The starting design was a nanobody modelled against a bacterial SWIB domain-containing protein. All structures and binding effects described here were computed, not observed.

Target sequence: MAKENSAFMKPLKVSPELAAIVGAGPMPRSEVVKKLWMYIKGDEYENDAGKKGSDLRKGPTLQDSKNKRNINADEALKKVFDGKAVVNMFEMTKLVSKHLS

Starting nanobody: QVQLQESGGGLVQAGGSLRLSCAASGSTSYIEYMGWYRQAPGKQRELVAHSPSEYFKIYADSVKGRFTISRDNAKNTVYLQMNSLKPEDTAVYYCNAIALFSPDDAYEYWGQGTQVTVSS

The two are predicted to dock like this:
């Protein structure tokens, strides 16, 4: 548990494409995931600390209105998503991982 | 490997409440996402609630304001508090986890499901 957690807390290099979404690294994967969802939610972002709206992207959520598991990529996210216009949360996890090292 | 075990389902009257639990075991430190889906007879499985991080949560529009997802990381358990239940909430509820063991080694896990039945 502690050793595996330490590996995921290690700051990772962030590719130029992903940095356009989450900012330049290095940063731990947990921070990448947090910023990715700030970007995806946009104006709809709200956390438990009372913060409203994303500093990373202004605009409506990129989550699909009919199926919130699906993400509708903007042009910047398409570069992370191997050119795909729509991916689900599981596919996104795999695609984003290719941009961290 | 990750194993997921749901509990807390059952029969409840409309307007009532239930709390679902999903305990994760195995390689739980690799879990990045945990959440809940549901599937009613003859319908597609749909996202109910997900917790991509402790800082915010995702809810289907149909449950927003009535359902609350929470996590207890010490117990590797995710909960779904369901208030103001409606007959339309009747479904099998499935726990879901997405684990990432390495950049190329990601897996999605599902529990066996727990039945929730809301009578009118």
């Amino acid at each position: 548990m502690a050793k595996e957690n330490s590996a995921f807390m290690k700051p990772l290099k962030v590719s130029p494409e992903l940095a356009a979404i989450v900012g330049a690294g290095p940063m731990p994967r947990s921070e990448v995931v947090k910023k990715l969802w700030m970007y995806i939610k946009g104006d709809e972002y709200e956390n438990d600390a009372g913060k409203k709206g994303s500093d990373l992207r202004k605009g409506p959520t990129l989550q699909d209105s009919k199926n919130k598991r699906n993400i509708n990529a903007d042009e910047a996210l398409k570069k992370v998503f191997d050119g795909k216009a729509v991916v689900n949360m599981f596919e996104m996890t795999k695609l984003v991982s290719k941009h961290l090292s | 490997q990750v194993q997921l075990q749901e509990s807390g389902g059952g029969l409840v009257q409309a307007g009532g409440s239930l709390r679902l639990s999903c305990a994760a075991s195995g390689s739980t430190s690799y879990i990045e996402y945990m959440g809940w889906y549901r599937q009613a007879p003859g319908k597609q499985r749909e996202l109910v609630a997900h917790s991509p991080s402790e800082y915010f949560k995702i809810y289907a529009d149909s449950v927003k304001g009535r359902f609350t997802i929470s996590r207890d990381n010490a117990k590797n358990t995710v909960y779904l508090q369901m208030n103001s239940l409606k007959p339309e909430d009747t479904a099998v509820y499935y726990c879901n986890a997405i684990a990432l063991f390495s950049p190329d080694d990601a897996y999605e896990y599902w529990g066996q499901g727990t039945q929730v039945t809301v009578s009118s």

Residues are numbered sequentially along each chain, not by an antibody scheme. In CDR1, binder Y33 lay against target V33 and M89 and hydrogen-bonded to target W37, while binder E32 formed a salt bridge with target R29. CDR2 gathered P52, F56 and I58 around target W37. In CDR3, I98 rested on target M89, F90 and T93, and binder E108 paired with target R69. Framework residues Y37, L47 and D61 met the target loop carrying K68 and R69.

## Design 1

On this prediction, swapping P to I at position 52, S to V at 102 and D to N at 104 made binding stronger. Binder I52 kept proline's contact with target W37, and binder V102 made no stable contact. Binder N104 settled against target S97, whereas aspartate had only grazed target K98. No swap could be credited alone, and all three entered the baseline, the best design so far.

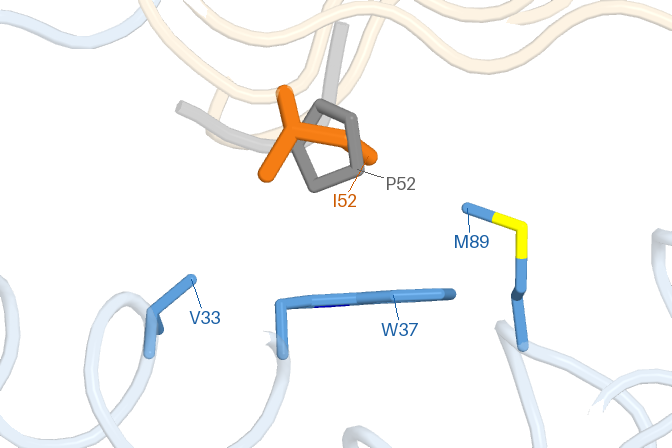
P to I at position 52 beside target V33, W37 and M89, with the old side chain gray, the new one orange and target residues blue. Throughout, dashed lines are the polar contacts of just the one model drawn; the text follows the consensus of the predictions, so the two can differ.

## Design 2

Swapping S to A at position 29 and Y to R at 33 left a far weaker predicted binder. No reliable pose emerged. Binder S29 had only brushed target K3, so the likelier cause lay at position 33, where a charged side chain replaced a ring nestled among target V33, W37 and M89.

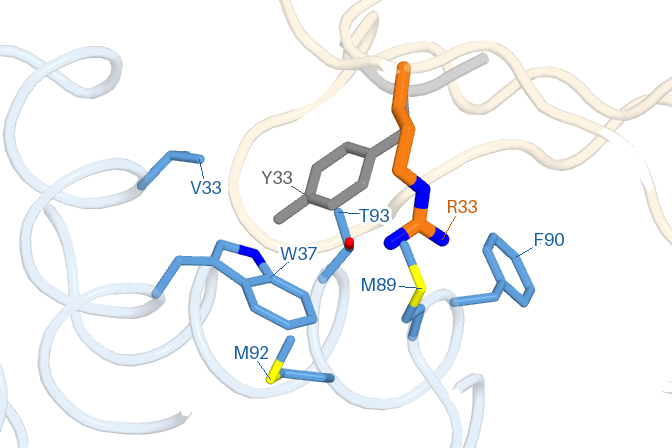
Y to R at position 33, overlaid on the earlier pose, near target V33, W37 and M89.

## Design 3

In our computational screen, S to L at position 29 with Y to W at 33 was predicted to weaken binding greatly. Binder L29 found no lasting partner. Binder W33 touched target W37, M89 and T93 but lacked tyrosine's hydrogen bond and its contact with target V33. The pose shifted and binder I98 left target M89, suggesting that the larger ring fitted poorly.

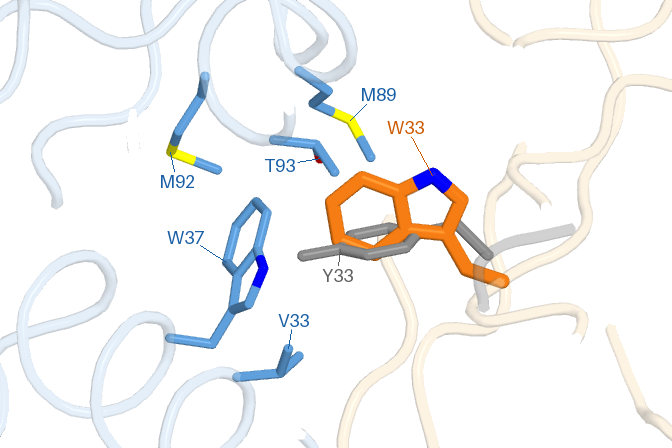
Y to W at position 33 among target V33, W37, M89 and T93.

## Design 4

As a result of swapping E to D at position 54 and Y to R at 107, predicted affinity was gained. Binder position 54 stayed clear of the target, and 107 still only skimmed target F90. Elsewhere, binder F56 gained target K34 and binder I58 gained target K68. The swapped residues' own contacts did not explain the improvement, and both swaps were carried forward.

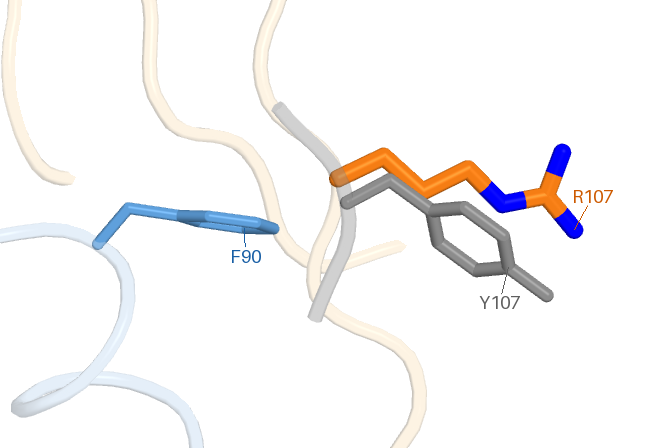
Y to R at position 107 beside target F90.

## Design 5

When T to H at position 28, S to R at 29 and A to M at 106 were applied, modelled binding weakened sharply. Binder H28 made no stable contact, and binder M106 packed more fully than alanine on target F90, T93 and K94. Binder R29 reached target F8 but approached the target's own R29, which lost its salt bridge to binder E32. Charge repulsion may have outweighed the added packing.

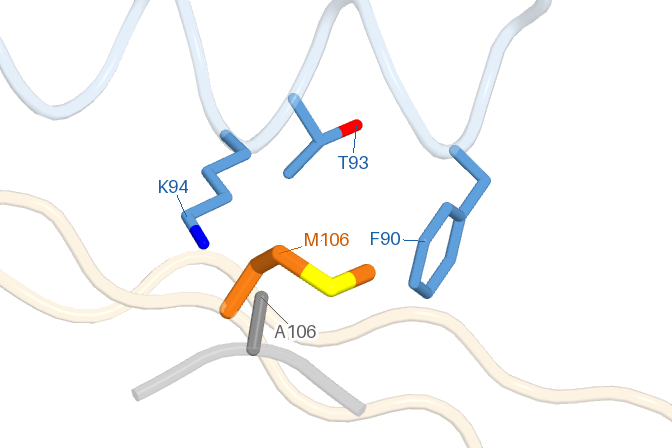
A to M at position 106 beside target F90, T93 and K94.

## Design 6

On this prediction, R to S at position 107 made binding stronger, and the swap joined the baseline. Both side chains merely grazed target F90, but CDR1 contacts changed: binder S29, Y30 and E32 gained target F8, R29 and S30, respectively, while E32 lost its salt bridge to target R29. Shedding a long, positive side chain near a lysine-rich target may have helped indirectly.

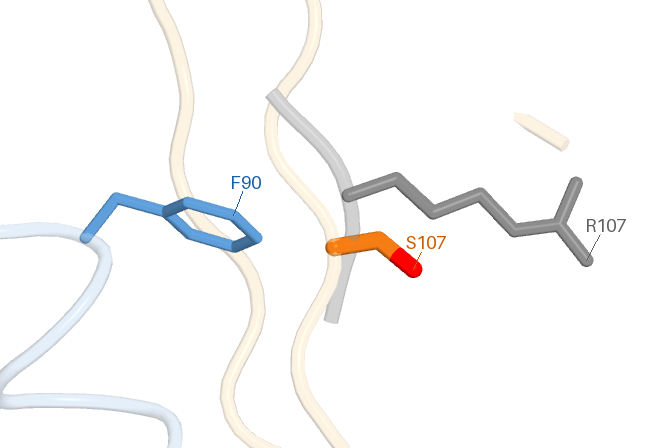
R to S at position 107 beside target F90.

## Design 7

Swapping S to G at position 29, I to V at 98 and V to S at 102 left a weaker predicted binder. Each smaller residue gave up a nonpolar contact: binder G29 lost target F8, binder V98 lost target M89, and binder S102 lost target L12 and L100, which valine had reached in the baseline. Reduced hydrophobic packing was a plausible cause.

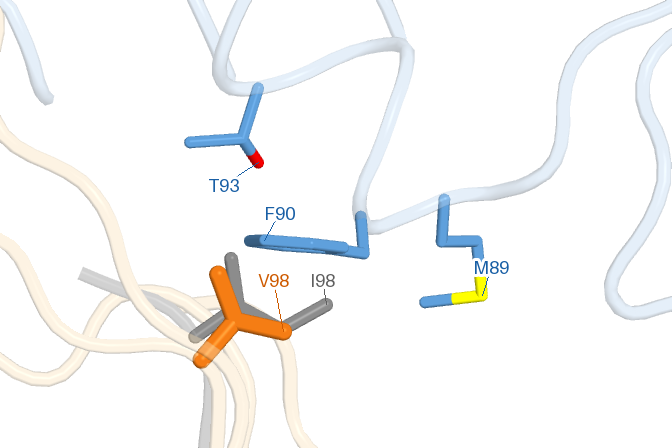
I to V at position 98 beside target M89, F90 and T93.

## Design 8

In our screen, I to V at position 98 alone was predicted to weaken binding greatly. Isoleucine had spanned target M89, F90 and T93, whereas valine, one carbon smaller, held only F90. Several CDR1 contacts also disappeared, so isoleucine's reach probably helped seat the nanobody. Why the same swap cost less as part of design 7 was unclear.

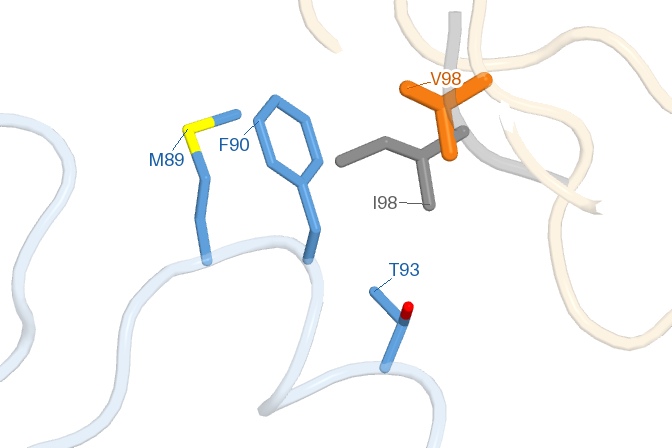
I to V at position 98 with target M89, F90 and T93.

## Design 9

As a result of A to Y at position 106, predicted affinity was lost. Alanine had sat against target T93 and K94; tyrosine kept T93 but traded K94 for S97. Binder Y30, E32 and Y33 each lost a contact, suggesting that the ring was accommodated at the expense of CDR1.

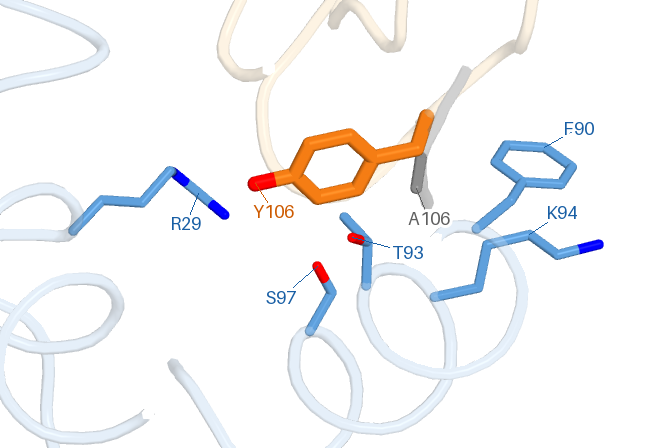
A to Y at position 106 near target T93, K94 and S97.

## Design 10

With N to T at position 96 and F to Y at 101 applied, computed binding became far weaker. Binder position 96 lost a faint contact with target R69, and binder position 101 went from brushing target S97 to brushing target F8. The pose moved, and binder L47 left target R69. Such marginal contacts at the swapped sites did not explain the size of the loss.

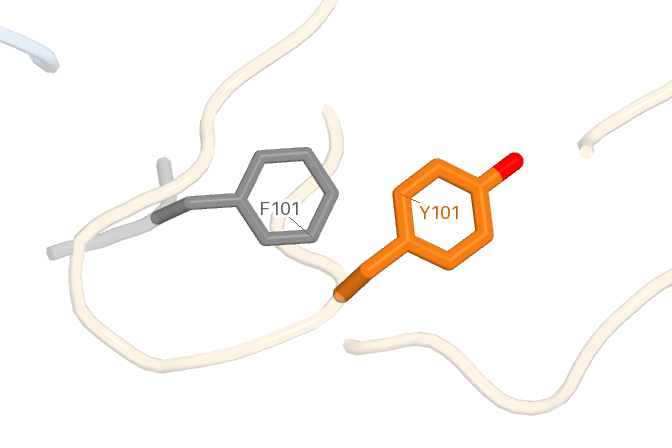
F to Y at position 101, with the old binder overlaid on the new pose.

## Design 11

On this prediction, E to S at position 32 with E to W at 108 made binding much weaker. The complex could not be placed with confidence. In the baseline, binder E32 had formed a salt bridge with target K3, and binder E108 another with target R69. Removing both acids probably spoiled the charge match with this basic surface.

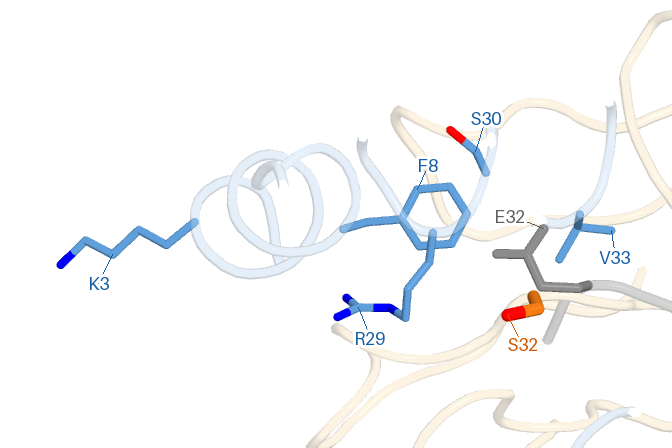
E to S at position 32 near target K3, R29, S30 and V33.

## Design 12

Swapping E to Y at position 108 alone left a far weaker predicted binder, again without a dependable pose. Glutamate had paired with target R69 while lying against target F90. Tyrosine could not supply that negative charge, and its bulk may also have interfered.

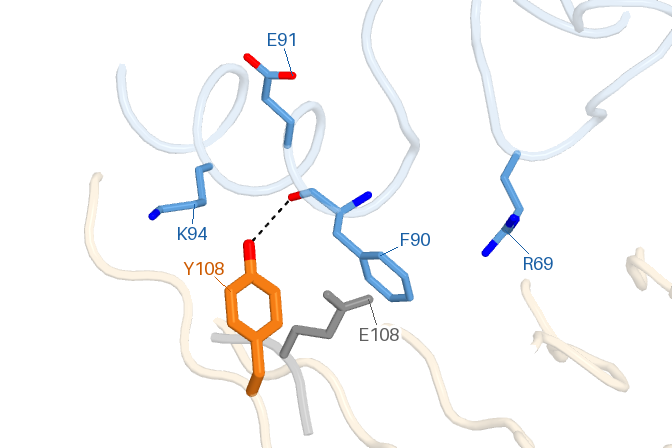
E to Y at position 108 near target R69, F90, E91 and K94.

## Design 13

In our screen, Y to W at position 59 was predicted to leave binding about the same. Either ring made only glancing contact with target K68, consistent with a peripheral site that had room for both. The baseline kept tyrosine.

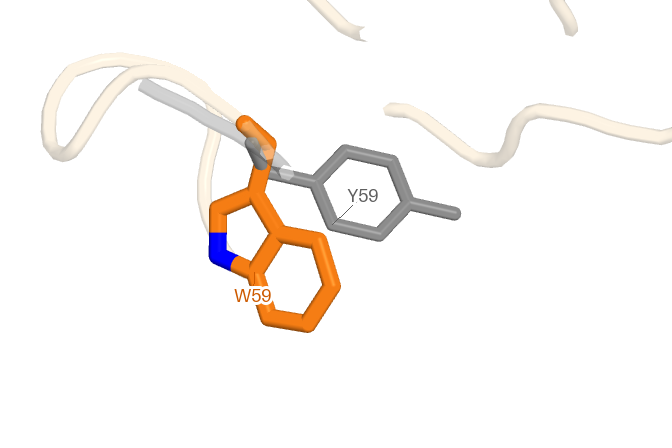
Y to W at position 59, with no target residue near enough to draw.

## Design 14

As a result of E to Y at position 32, Y to I at 33 and I to M at 52, predicted affinity fell steeply. No trustworthy pose remained. The swaps removed the groups that had bridged to target K3 and hydrogen-bonded to target W37, and replaced an isoleucine resting on target W37 and M89. Any of these could have contributed.

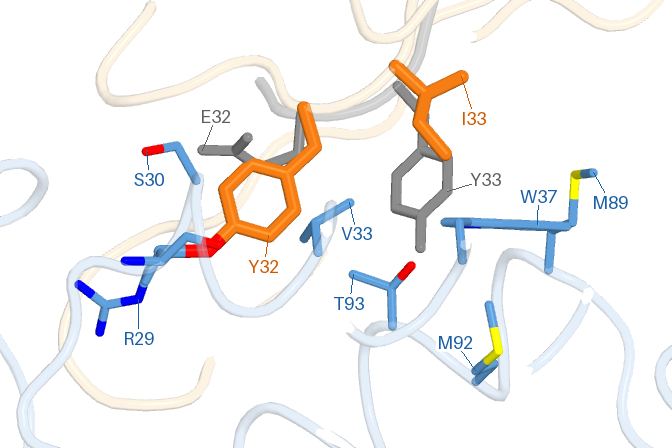
E to Y at position 32 and Y to I at 33 near target R29, V33, W37 and M89.

## Design 15

When Y to N at position 30 was applied, modelled binding stayed essentially unchanged. Tyrosine had leaned on target F8 and R29, whereas asparagine hydrogen-bonded to that arginine. The polar contact may have offset the lost packing. The baseline was retained.

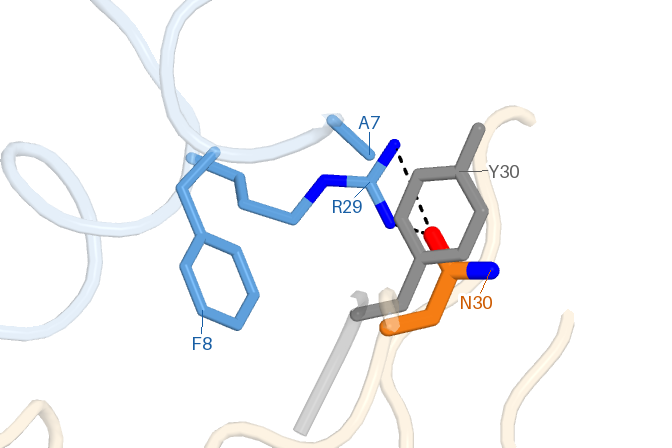
Y to N at position 30 beside target A7, F8 and R29.

## Design 16

On this prediction, Y to D at position 30, V to G at 102 and E to D at 108 made binding far weaker. Binder D108 preserved the contacts with target R69 and F90, including the salt bridge. Binder D30 and G102, however, lost hold of the target, so the missing packing on target F8, R29, L12 and L100 seemed the likelier cause.

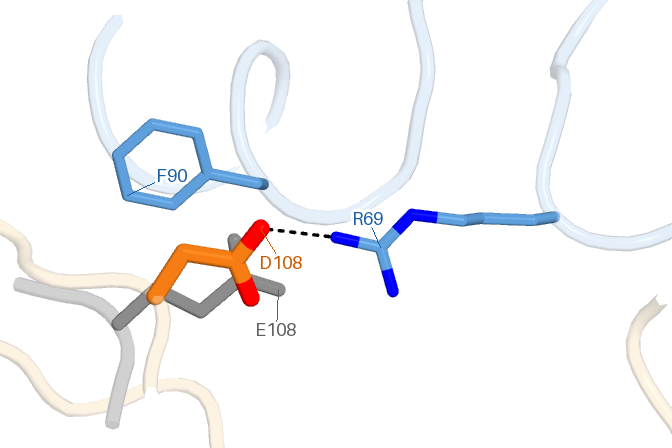
E to D at position 108 beside target R69 and F90.

## Design 17

Swapping Y to F at position 30 and A to D at 106 left a much weaker predicted binder. Binder F30 kept target F8 but exchanged target R29 for A7. Binder D106 touched only target T93 and formed no salt bridge with neighbouring K94. An unpaired charge at the interface may have been costly, although neither swap was tested alone.

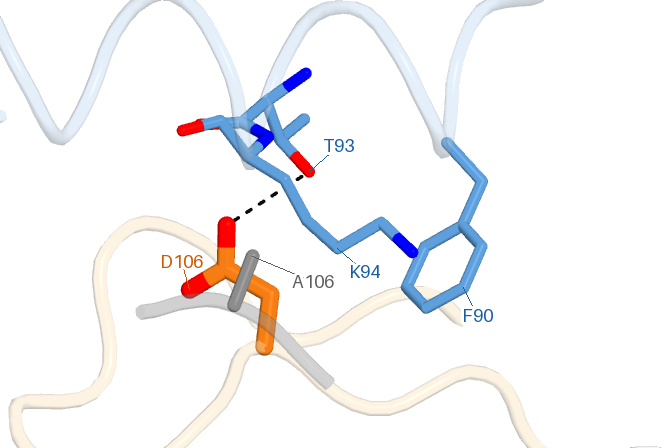
A to D at position 106 beside target F90, T93 and K94.

## Design 18

In our screen, E to L at position 32, Y to S at 33 and F to H at 56 were predicted to weaken binding severely. Binder L32 retained only target V33, binder S33 scarcely reached target M89, and binder H56 kept target W37 and Y45 but lost K34 and M38. The loss probably reflected thinner packing together with the missing salt bridge and hydrogen bonds.

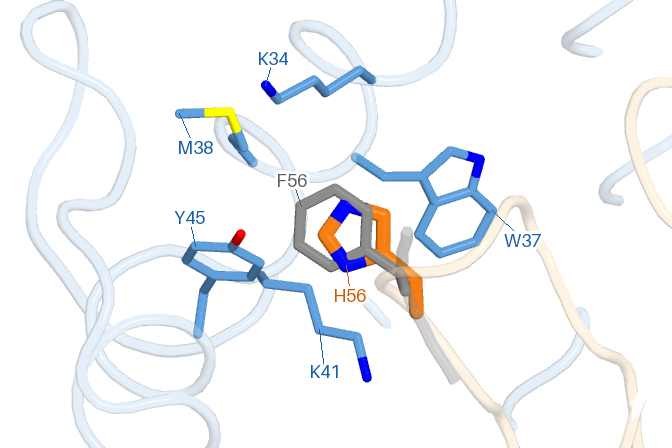
F to H at position 56 among target K34, W37, M38 and Y45.

## Design 19

As a result of H to G at position 50, F to A at 56 and I to V at 98, much predicted affinity was lost. The pose was too uncertain to read. Binder H50 and I98 had both touched target M89, and binder F56 had covered target K34, W37, M38 and Y45. Shortening all three likely hollowed out the interface, though the swap at 98 had been damaging even alone.

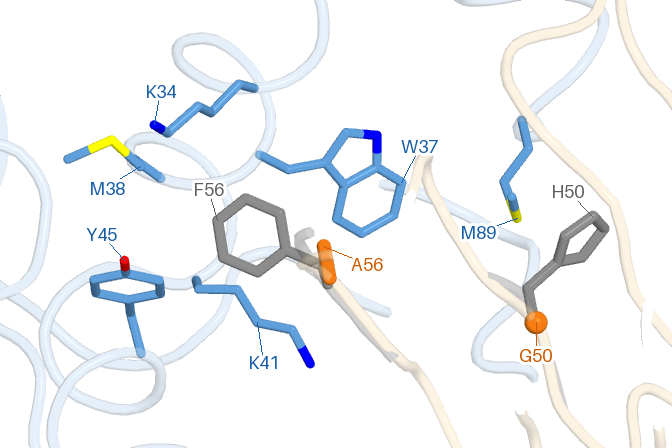
F to A at position 56 and H to G at 50, overlaid on the earlier pose, near target W37, M38, Y45 and M89.

## Final design and target preferences

Design 6 was the best overall, with a confidently modelled interface and far stronger predicted binding than the start. It carried P to I at position 52, E to D at 54, S to V at 102, D to N at 104 and Y to S at 107.

Final nanobody: QVQLQESGGGLVQAGGSLRLSCAASGSTSYIEYMGWYRQAPGKQRELVAHSISDYFKIYADSVKGRFTISRDNAKNTVYLQMNSLKPEDTAVYYCNAIALFVPNDASEYWGQGTQVTVSS

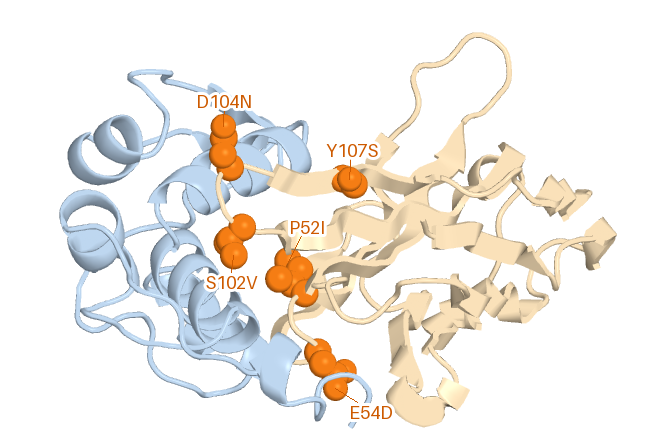
The final complex, with the target pale blue, the binder pale orange and side chains that differ from the start as orange spheres.

The predictions favored close hydrophobic packing on target V33, W37, M89 and F90, bordered by acidic binder residues. Single swaps gave the clearest support to isoleucine at binder position 98 and glutamate at 108, opposite target R69. Combined swaps pointed, less directly, to a hydrogen-bonding tyrosine at binder position 33, glutamate at 32, phenylalanine at 56 and valine at 102.

Small residues were preferred at binder positions 106 and 107, while tryptophan at 59 and asparagine at 30 were tolerated. The changes to avoid, on these predictions, were trimming the binder's hydrophobic core, replacing its Y33, exchanging its salt-bridging acids for neutral residues, and adding bulk or charge at position 106.